The target is a bacterial zinc-finger domain-containing protein.

Target sequence: MKLTKNKLKSMIRMIKMTLDQEIGCEDCYDQLHQFAEMELQNKSPEKALPRVKEHLERCGNCRQEYEALLEAIEASAELTE

Starting nanobody, numbered sequentially along the chain: QVQLVESGGGLVQAGGSLRLSCAASGFTLRYYVAAWFRRAPGKEREFVAAISKSGGETFYTDSVKGRFTISRDHAKNTVSLQMNSLRPEDTAVYYCAASFDPSYDEEKYYYWGQGTRVTVSA

This is the structural model for those sequences.
Amino acid sequence: MKLTKNKLKSMIRMIKMTLDQEIGCEDCYDQLHQFAEMELQNKSPEKALPRVKEHLERCGNCRQEYEALLEAIEASAELTE
Amino acid sequence: QVQLVESGGGLVQAGGSLRLSCAASGFTLRYYVAAWFRRAPGKEREFVAAISKSGGETFYTDSVKGRFTISRDHAKNTVSLQMNSLRPEDTAVYYCAASFDPSYDEEKYYYWGQGTRVTVSA
Repeated sequence: MKLTKNKLKSMIRMIKMTLDQEIGCEDCYDQLHQFAEMELQNKSPEKALPRVKEHLERCGNCRQEYEALLEAIEASAELTE
Repeated sequence: QVQLVESGGGLVQAGGSLRLSCAASGFTLRYYVAAWFRRAPGKEREFVAAISKSGGETFYTDSVKGRFTISRDHAKNTVSLQMNSLRPEDTAVYYCAASFDPSYDEEKYYYWGQGTRVTVSA
């Protein structure tokens, strides 16, 4: 097997097409609270919001925001009880 | 910060048993699928087992079915791998990992531990 110039260009194009179909950080952030609320309600947000899930799989900054959001919601619920 | 830490590795004779544990800190593991991977000397890291968020579904690579049991404890924020009937070919560094979906593909996991060494002598 060998990599040709055309195969390399095709692989790069496929990566760009994948990114074009995915949401960015701003769109992810707009839905992140909904994703977290669904998780805490056991509603499988990864199935309901697949574009958010896919972004969280590839974006460490948004994952950090998600983990912080989950922790904050959990802590707030404990305090209000 | 976010951390997965494996423990329970060691040296054991063939036919013996070990129990690996993976503890999460800085995040709640129950919101994720947890998995074990292993890397034998000179080989690529390979999937061993995975367990669903609820613990109701488990997945195993064929070579460990019937010998290894993955389990999780949400209260302790851990996942465990009970390894029975160990063979020399099970010798590897074992890694704990987390993701949203179970997968044989290590690239789908984005939280990883540092690994714990298991050596099975003949």

All structures and changes in binding described here come from computation, and none has been measured.

## Mutant 1: position 31

What happens when the binder's Tyr31, in the CDR1 loop, is swapped to His?

Prediction: The mutant is more likely to bind, by the model, and becomes the parent sequence for the next swaps. The starting nanobody cannot be placed reliably on the target, whereas His31 now hydrogen-bonds to target Glu39 and Glu74 and rests against Glu39 and Leu70. Its compact ring, with two nitrogens, may suit this acidic patch better than tyrosine does.

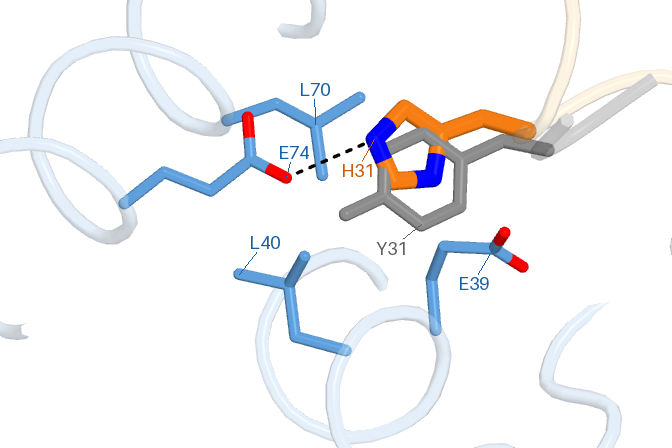
Tyr31 to His near target Glu39, Leu70 and Glu74, with the old side chain gray, the new one orange and target residues blue. Throughout, dashed lines are the polar contacts of just the one model drawn; the text goes by what most predictions agree on, which may be fewer bonds.

## Mutant 2: positions 100, 108 and 111

How does the binder fare with Phe100 to Arg, Lys108 to Arg and Tyr111 to Asn, all in CDR3?

Prediction: Predicted affinity is far lower, and the parent sequence stays. In the parent, Phe100 nestles against target Phe35, Lys53, Leu56 and Tyr66, while Lys108 has no lasting contact and Tyr111 only grazes target Arg63 and Glu67. The mutant has no dependable placement. A charge in the largely hydrophobic site of Phe100 is a plausible cause, though the swaps cannot be judged separately.

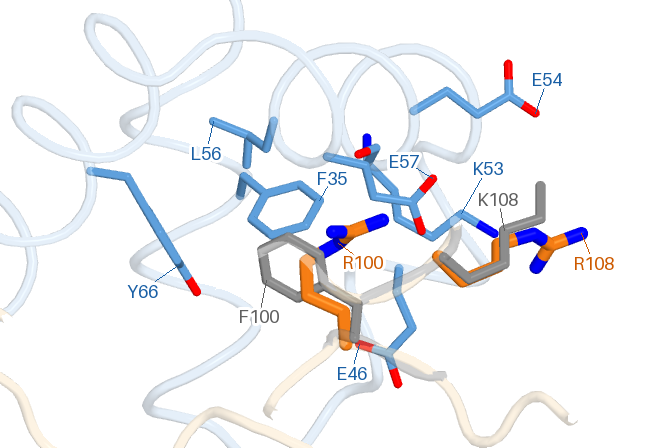
Phe100 to Arg and Lys108 to Arg, overlaid on the parent's pose near target Phe35, Lys53, Glu57 and Tyr66.

## Mutant 3: positions 53, 100 and 111

What about Lys53 to Leu in the binder's CDR2, together with Phe100 to Tyr and Tyr111 to Ala?

Prediction: By the model, this mutant is much less likely to bind, so it is set aside. Binder Lys53 forms salt bridges with target Glu39 and Glu46, which leucine cannot do. That loss may contribute, but no convincing complex emerges to show what the new side chains touch.

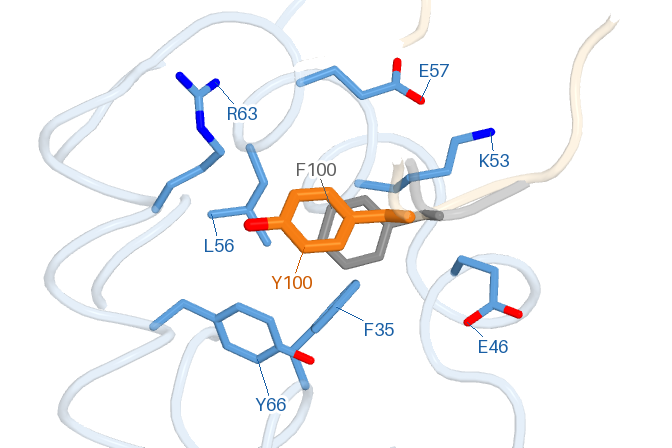
Phe100 to Tyr, superimposed on the parent's pose beside target Phe35, Leu56 and Tyr66.

## Mutant 4: positions 30, 100 and 111

What follows from Arg30 to Asn in CDR1, combined with Phe100 to Met and Tyr111 to Asp?

Prediction: Predicted affinity is lower, and the swaps are dropped. Asparagine cannot keep the salt bridge from binder Arg30 to target Glu74, methionine lacks the flat ring of Phe100, and Asp111 could bring a negative charge near target Glu67. Any of these might matter, but the mutant's position on the target is too uncertain to tell.

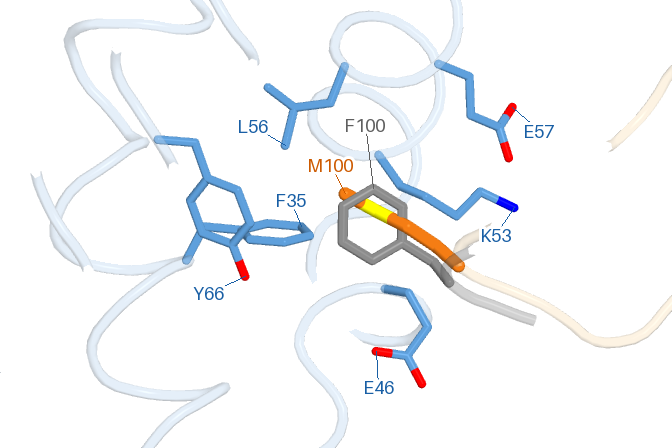
Phe100 to Met, with target Phe35, Lys53, Leu56 and Tyr66.

## Mutant 5: position 110

What does Tyr110 to Val, in CDR3, do on its own?

Prediction: Predicted affinity is far higher, making this the new parent sequence. Valine lies against target Glu57 and Arg63, just as tyrosine does. The gains appear nearby, where binder Phe100 now reaches target Glu57 and binder Tyr111 settles against target Arg63. The smaller side chain may let the loop sit closer to the target's helices.

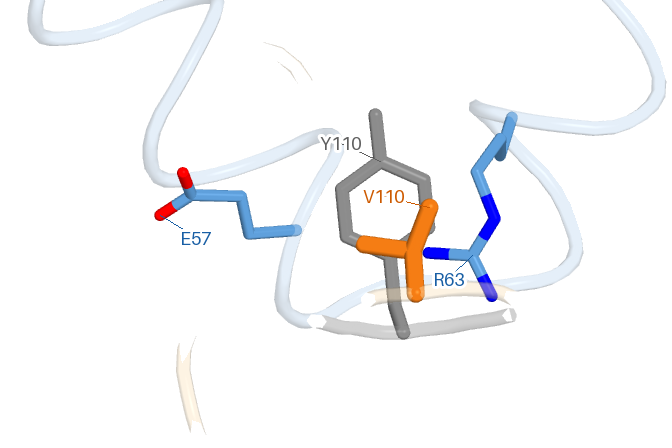
Tyr110 to Val beside target Glu57 and Arg63.

## Mutant 6: position 108

How does the binder respond to Lys108 to Arg alone?

Prediction: Predicted affinity is essentially unchanged, and the parent sequence is kept. Lysine merely brushes target Glu57, while arginine forms a salt bridge with it but also approaches the positive charge of target Lys53. The attraction and repulsion may roughly cancel.

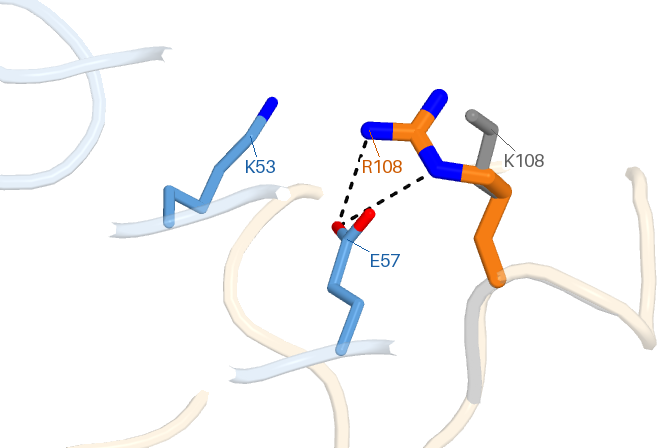
Lys108 to Arg near target Lys53 and Glu57, with the parent overlaid on the mutant's pose.

## Mutant 7: positions 99, 101 and 108

What if Lys108 to Arg comes with two other CDR3 swaps, Ser99 to Ala and Asp101 to Glu?

Prediction: The model finds this mutant more likely to bind, and all three swaps enter the parent sequence. Asp101 pairs with target Lys53 but sits near the like charges of target Glu46 and Glu57. The longer Glu101 keeps the salt bridge and leans on Glu46 without those close repulsions. Arg108 bridges to target Glu57, this time without crowding target Lys53, and position 99 makes no steady contact before or after. Better spacing of charges is a reasonable explanation, though no single swap can take the credit.

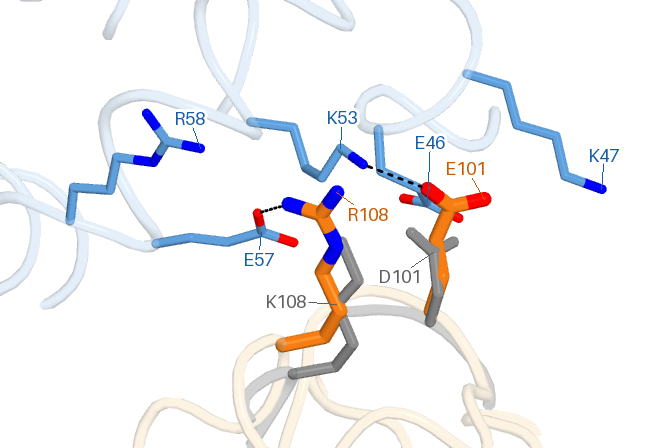
Asp101 to Glu and Lys108 to Arg, with target Glu46, Lys53 and Glu57.

## Mutant 8: position 100

What is the effect of adding a hydroxyl group through Phe100 to Tyr?

Prediction: Binding is less likely, by the model, so Phe100 stays. Tyrosine still meets target Lys53, Leu56, Glu57 and Tyr66, but loses Phe35 and Arg63. Binder Tyr111 also lets go of target Arg63, and binder Glu101 shifts toward the like charge of target Glu57. The hydroxyl may fit poorly here and displace the loop.

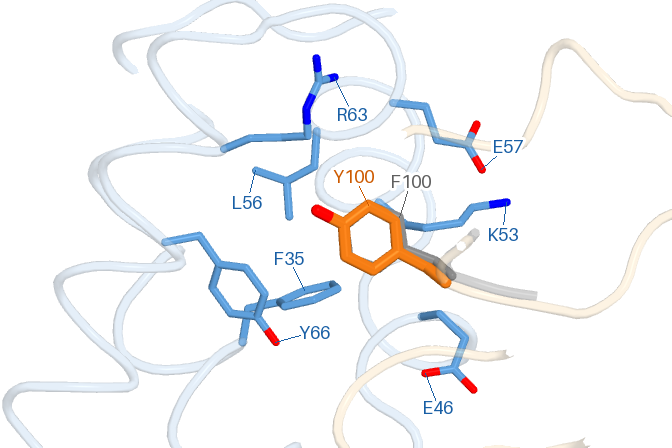
Phe100 to Tyr among target Phe35, Leu56, Arg63 and Tyr66.

## Mutant 9: position 53

What comes of swapping the binder's Lys53 to Met?

Prediction: The mutant has far lower predicted affinity and is not kept. Lysine lies along target Glu39 and forms salt bridges with both Glu39 and Glu46, while methionine only skims Glu39. Because the two side chains are similar in size and flexibility, the comparison points to the positive charge as the important feature.

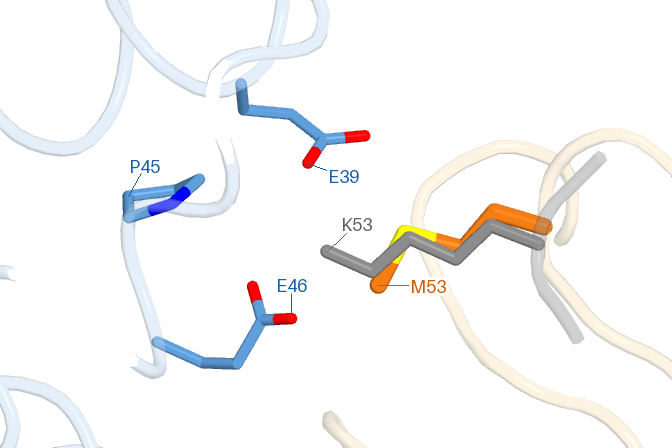
Binder Lys53 to Met near target Glu39, Pro45 and Glu46.

## Mutant 10: positions 31, 53 and 101

How do His31 to Ile, Lys53 to Tyr and Glu101 to Asp, one in each binder loop, act together?

Prediction: They leave the nanobody much less likely to bind, by the model, and the parent sequence stands. Isoleucine cannot reproduce the hydrogen bond from His31 to target Glu39, tyrosine has no charge to offer target Glu39 and Glu46, and aspartate shortens the side chain that pairs with target Lys53. With no trustworthy complex to inspect, each swap's share is unknown.

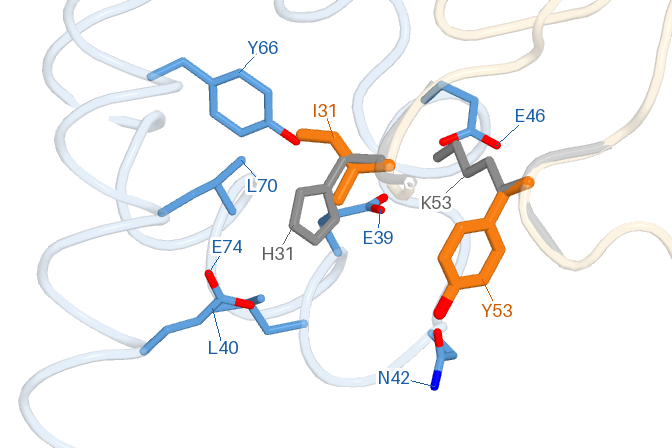
Binder His31 to Ile and Lys53 to Tyr, overlaid on the parent's pose near target Glu39, Glu46 and Leu70.

## Mutant 11: position 30

What happens in CDR1 with Arg30 to Lys?

Prediction: The model rates the mutant about as likely to bind as the parent sequence, which keeps Arg30. Both side chains form a salt bridge with target Glu74, suggesting that either positive group serves here.

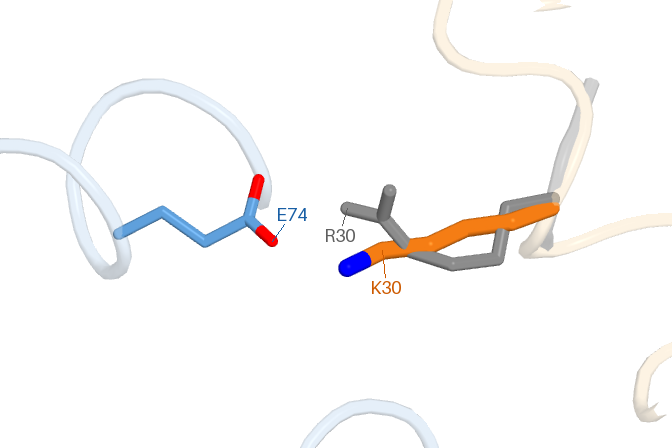
Arg30 to Lys beside target Glu74.

## Mutant 12: position 100

How does Phe100 to Leu, an exchange of hydrophobic side chains, turn out?

Prediction: Predicted affinity is lower, and the swap is dropped. Leucine retains contact with target Lys53 and Leu56 but gives up Phe35, Glu57, Arg63 and Tyr66. Binder Glu101 also slips off target Glu46 and nears the negative Glu57. Hydrophobicity alone seems insufficient, probably because it takes a broad ring to span this site.

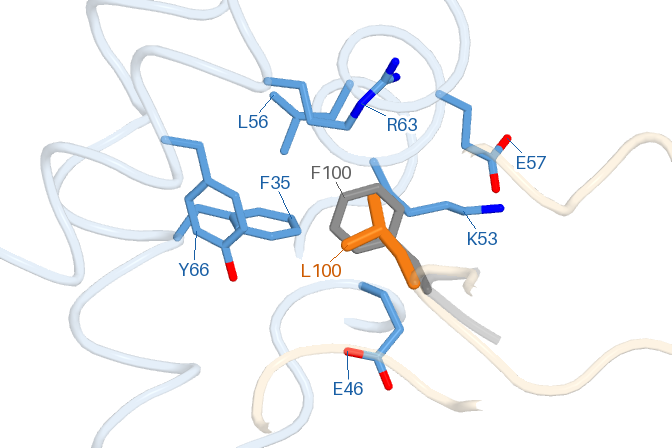
Phe100 to Leu among target Phe35, Lys53, Leu56 and Tyr66.

## Mutant 13: positions 26, 53 and 100

What results from Gly26 to Arg in the binder's CDR1, along with Lys53 to His and Phe100 to His?

Prediction: Binding becomes far less likely, by the model, so none is carried forward. Gly26 has no stable contact in the parent, and the mutant cannot be positioned with confidence. Histidine is short and mostly neutral, so it probably cannot replace lysine's salt bridges to target Glu39 and Glu46. It is also more polar than the phenylalanine beside target Phe35 and Leu56. These possible causes remain entangled.

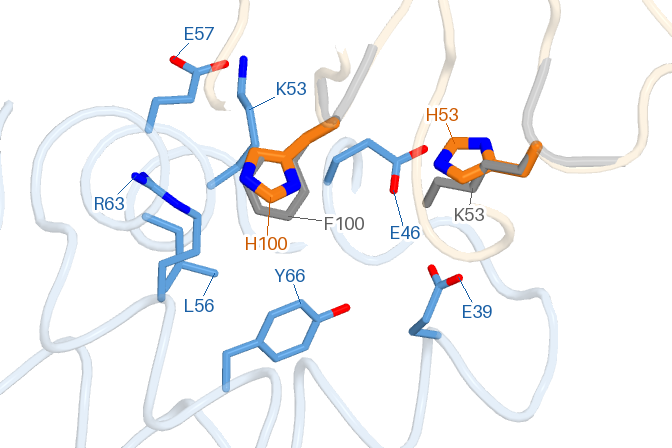
Binder Phe100 to His and Lys53 to His, superimposed on the parent's pose near target Glu39, Glu46, Leu56 and Tyr66.

## Mutant 14: position 32

Where does Tyr32 to Leu, in CDR1, leave the binder?

Prediction: It is less likely to bind, by the model, and Tyr32 remains. Tyrosine hydrogen-bonds to target Glu67, which the nonpolar leucine hardly reaches. The hydrogen bond from binder Tyr111 to target Arg63 disappears too, so the two tyrosines may support a shared polar network.

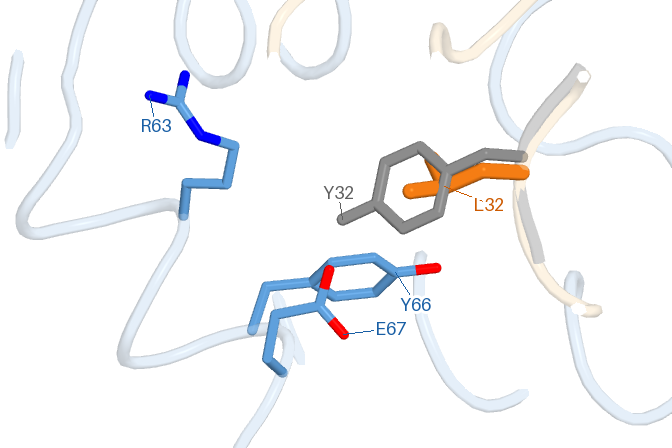
Tyr32 to Leu with target Arg63, Tyr66 and Glu67.

## Mutant 15: position 110

What does Val110 to Tyr, restoring the original residue, do in the present CDR3?

Prediction: Predicted affinity is much lower, and valine is retained. Both residues lie against target Glu57 and Arg63, so their own contacts do not explain the gap. Binder Tyr111, however, loses its hydrogen bond to target Arg63, consistent with a bulky residue at 110 disturbing its neighbour.

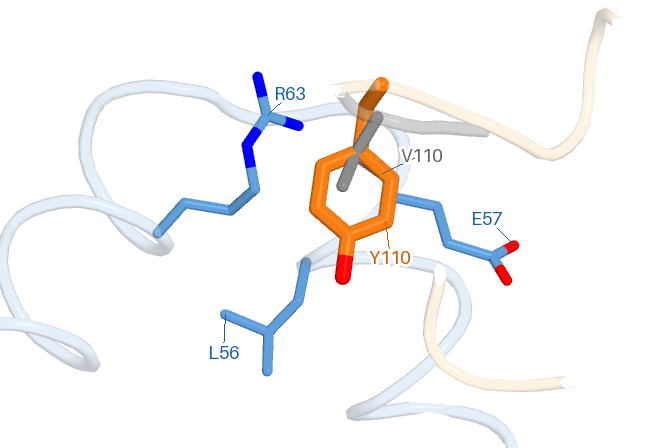
Val110 to Tyr near target Leu56, Glu57 and Arg63.

## Mutant 16: positions 101, 108 and 110

How does the binder fare with Glu101 to Ser, Arg108 to Lys and Val110 to His?

Prediction: This combination has lower predicted affinity, and the parent sequence holds. Ser101 and Lys108 make only glancing contacts, giving up the salt bridges to target Lys53 and Glu57, respectively. His110 touches the same residues as valine, but binder Tyr111 again loses its hydrogen bond to target Arg63. Both the missing charge pairs and the ring at 110 could contribute.

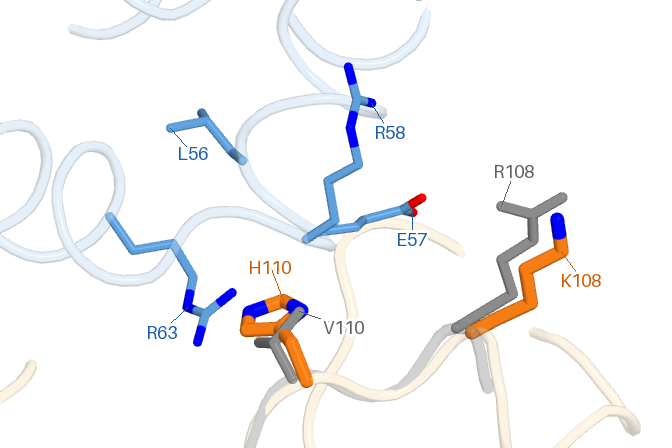
Val110 to His and Arg108 to Lys, with target Glu57, Arg58 and Arg63.

## What the predictions favor

The best design is mutant 7, which carries Tyr31 to His, Ser99 to Ala, Asp101 to Glu, Lys108 to Arg and Tyr110 to Val. Its predicted affinity is far higher than the starting nanobody's, and its interface is modelled with moderate confidence.

Final sequence: QVQLVESGGGLVQAGGSLRLSCAASGFTLRHYVAAWFRRAPGKEREFVAAISKSGGETFYTDSVKGRFTISRDHAKNTVSLQMNSLRPEDTAVYYCAAAFEPSYDEERYVYWGQGTRVTVSA

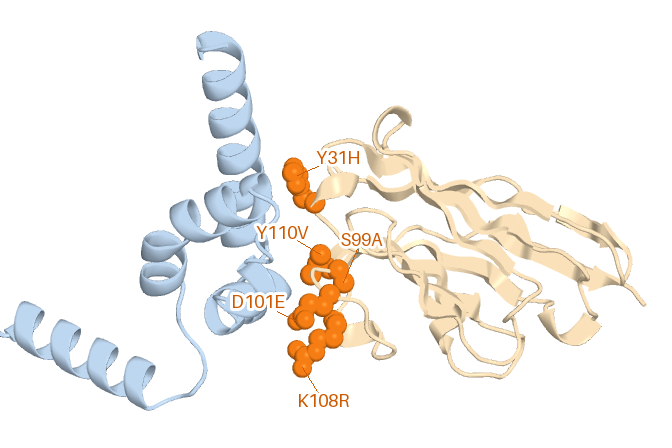
The whole final complex, with the target pale blue, the binder pale orange and side chains that differ from the start as orange spheres.

Along the acidic parts of this helical surface, the predictions favor positive charges and hydrogen-bond donors from CDR1 and CDR2. Binder Lys53 pairs with target Glu39 and Glu46, and either Arg or Lys at 30 pairs with target Glu74. Binder His31 and Tyr32 hydrogen-bond to target Glu39 and Glu67, respectively.

In CDR3, they favor phenylalanine at 100 to span the site around target Phe35, Leu56 and Tyr66. Binder Glu101 and Arg108, introduced together with Ala99, complement target Lys53 and Glu57. A compact valine at 110 appears to leave binder Tyr111 free to engage target Arg63 and Glu67.

The predictions argue against removing the charge at binder position 53, replacing Phe100 even with Tyr or Leu, losing the hydrogen bond at 32, or placing a bulky ring at 110. They also suggest checking the surroundings of any new salt bridge, since a nearby like charge may cancel its benefit.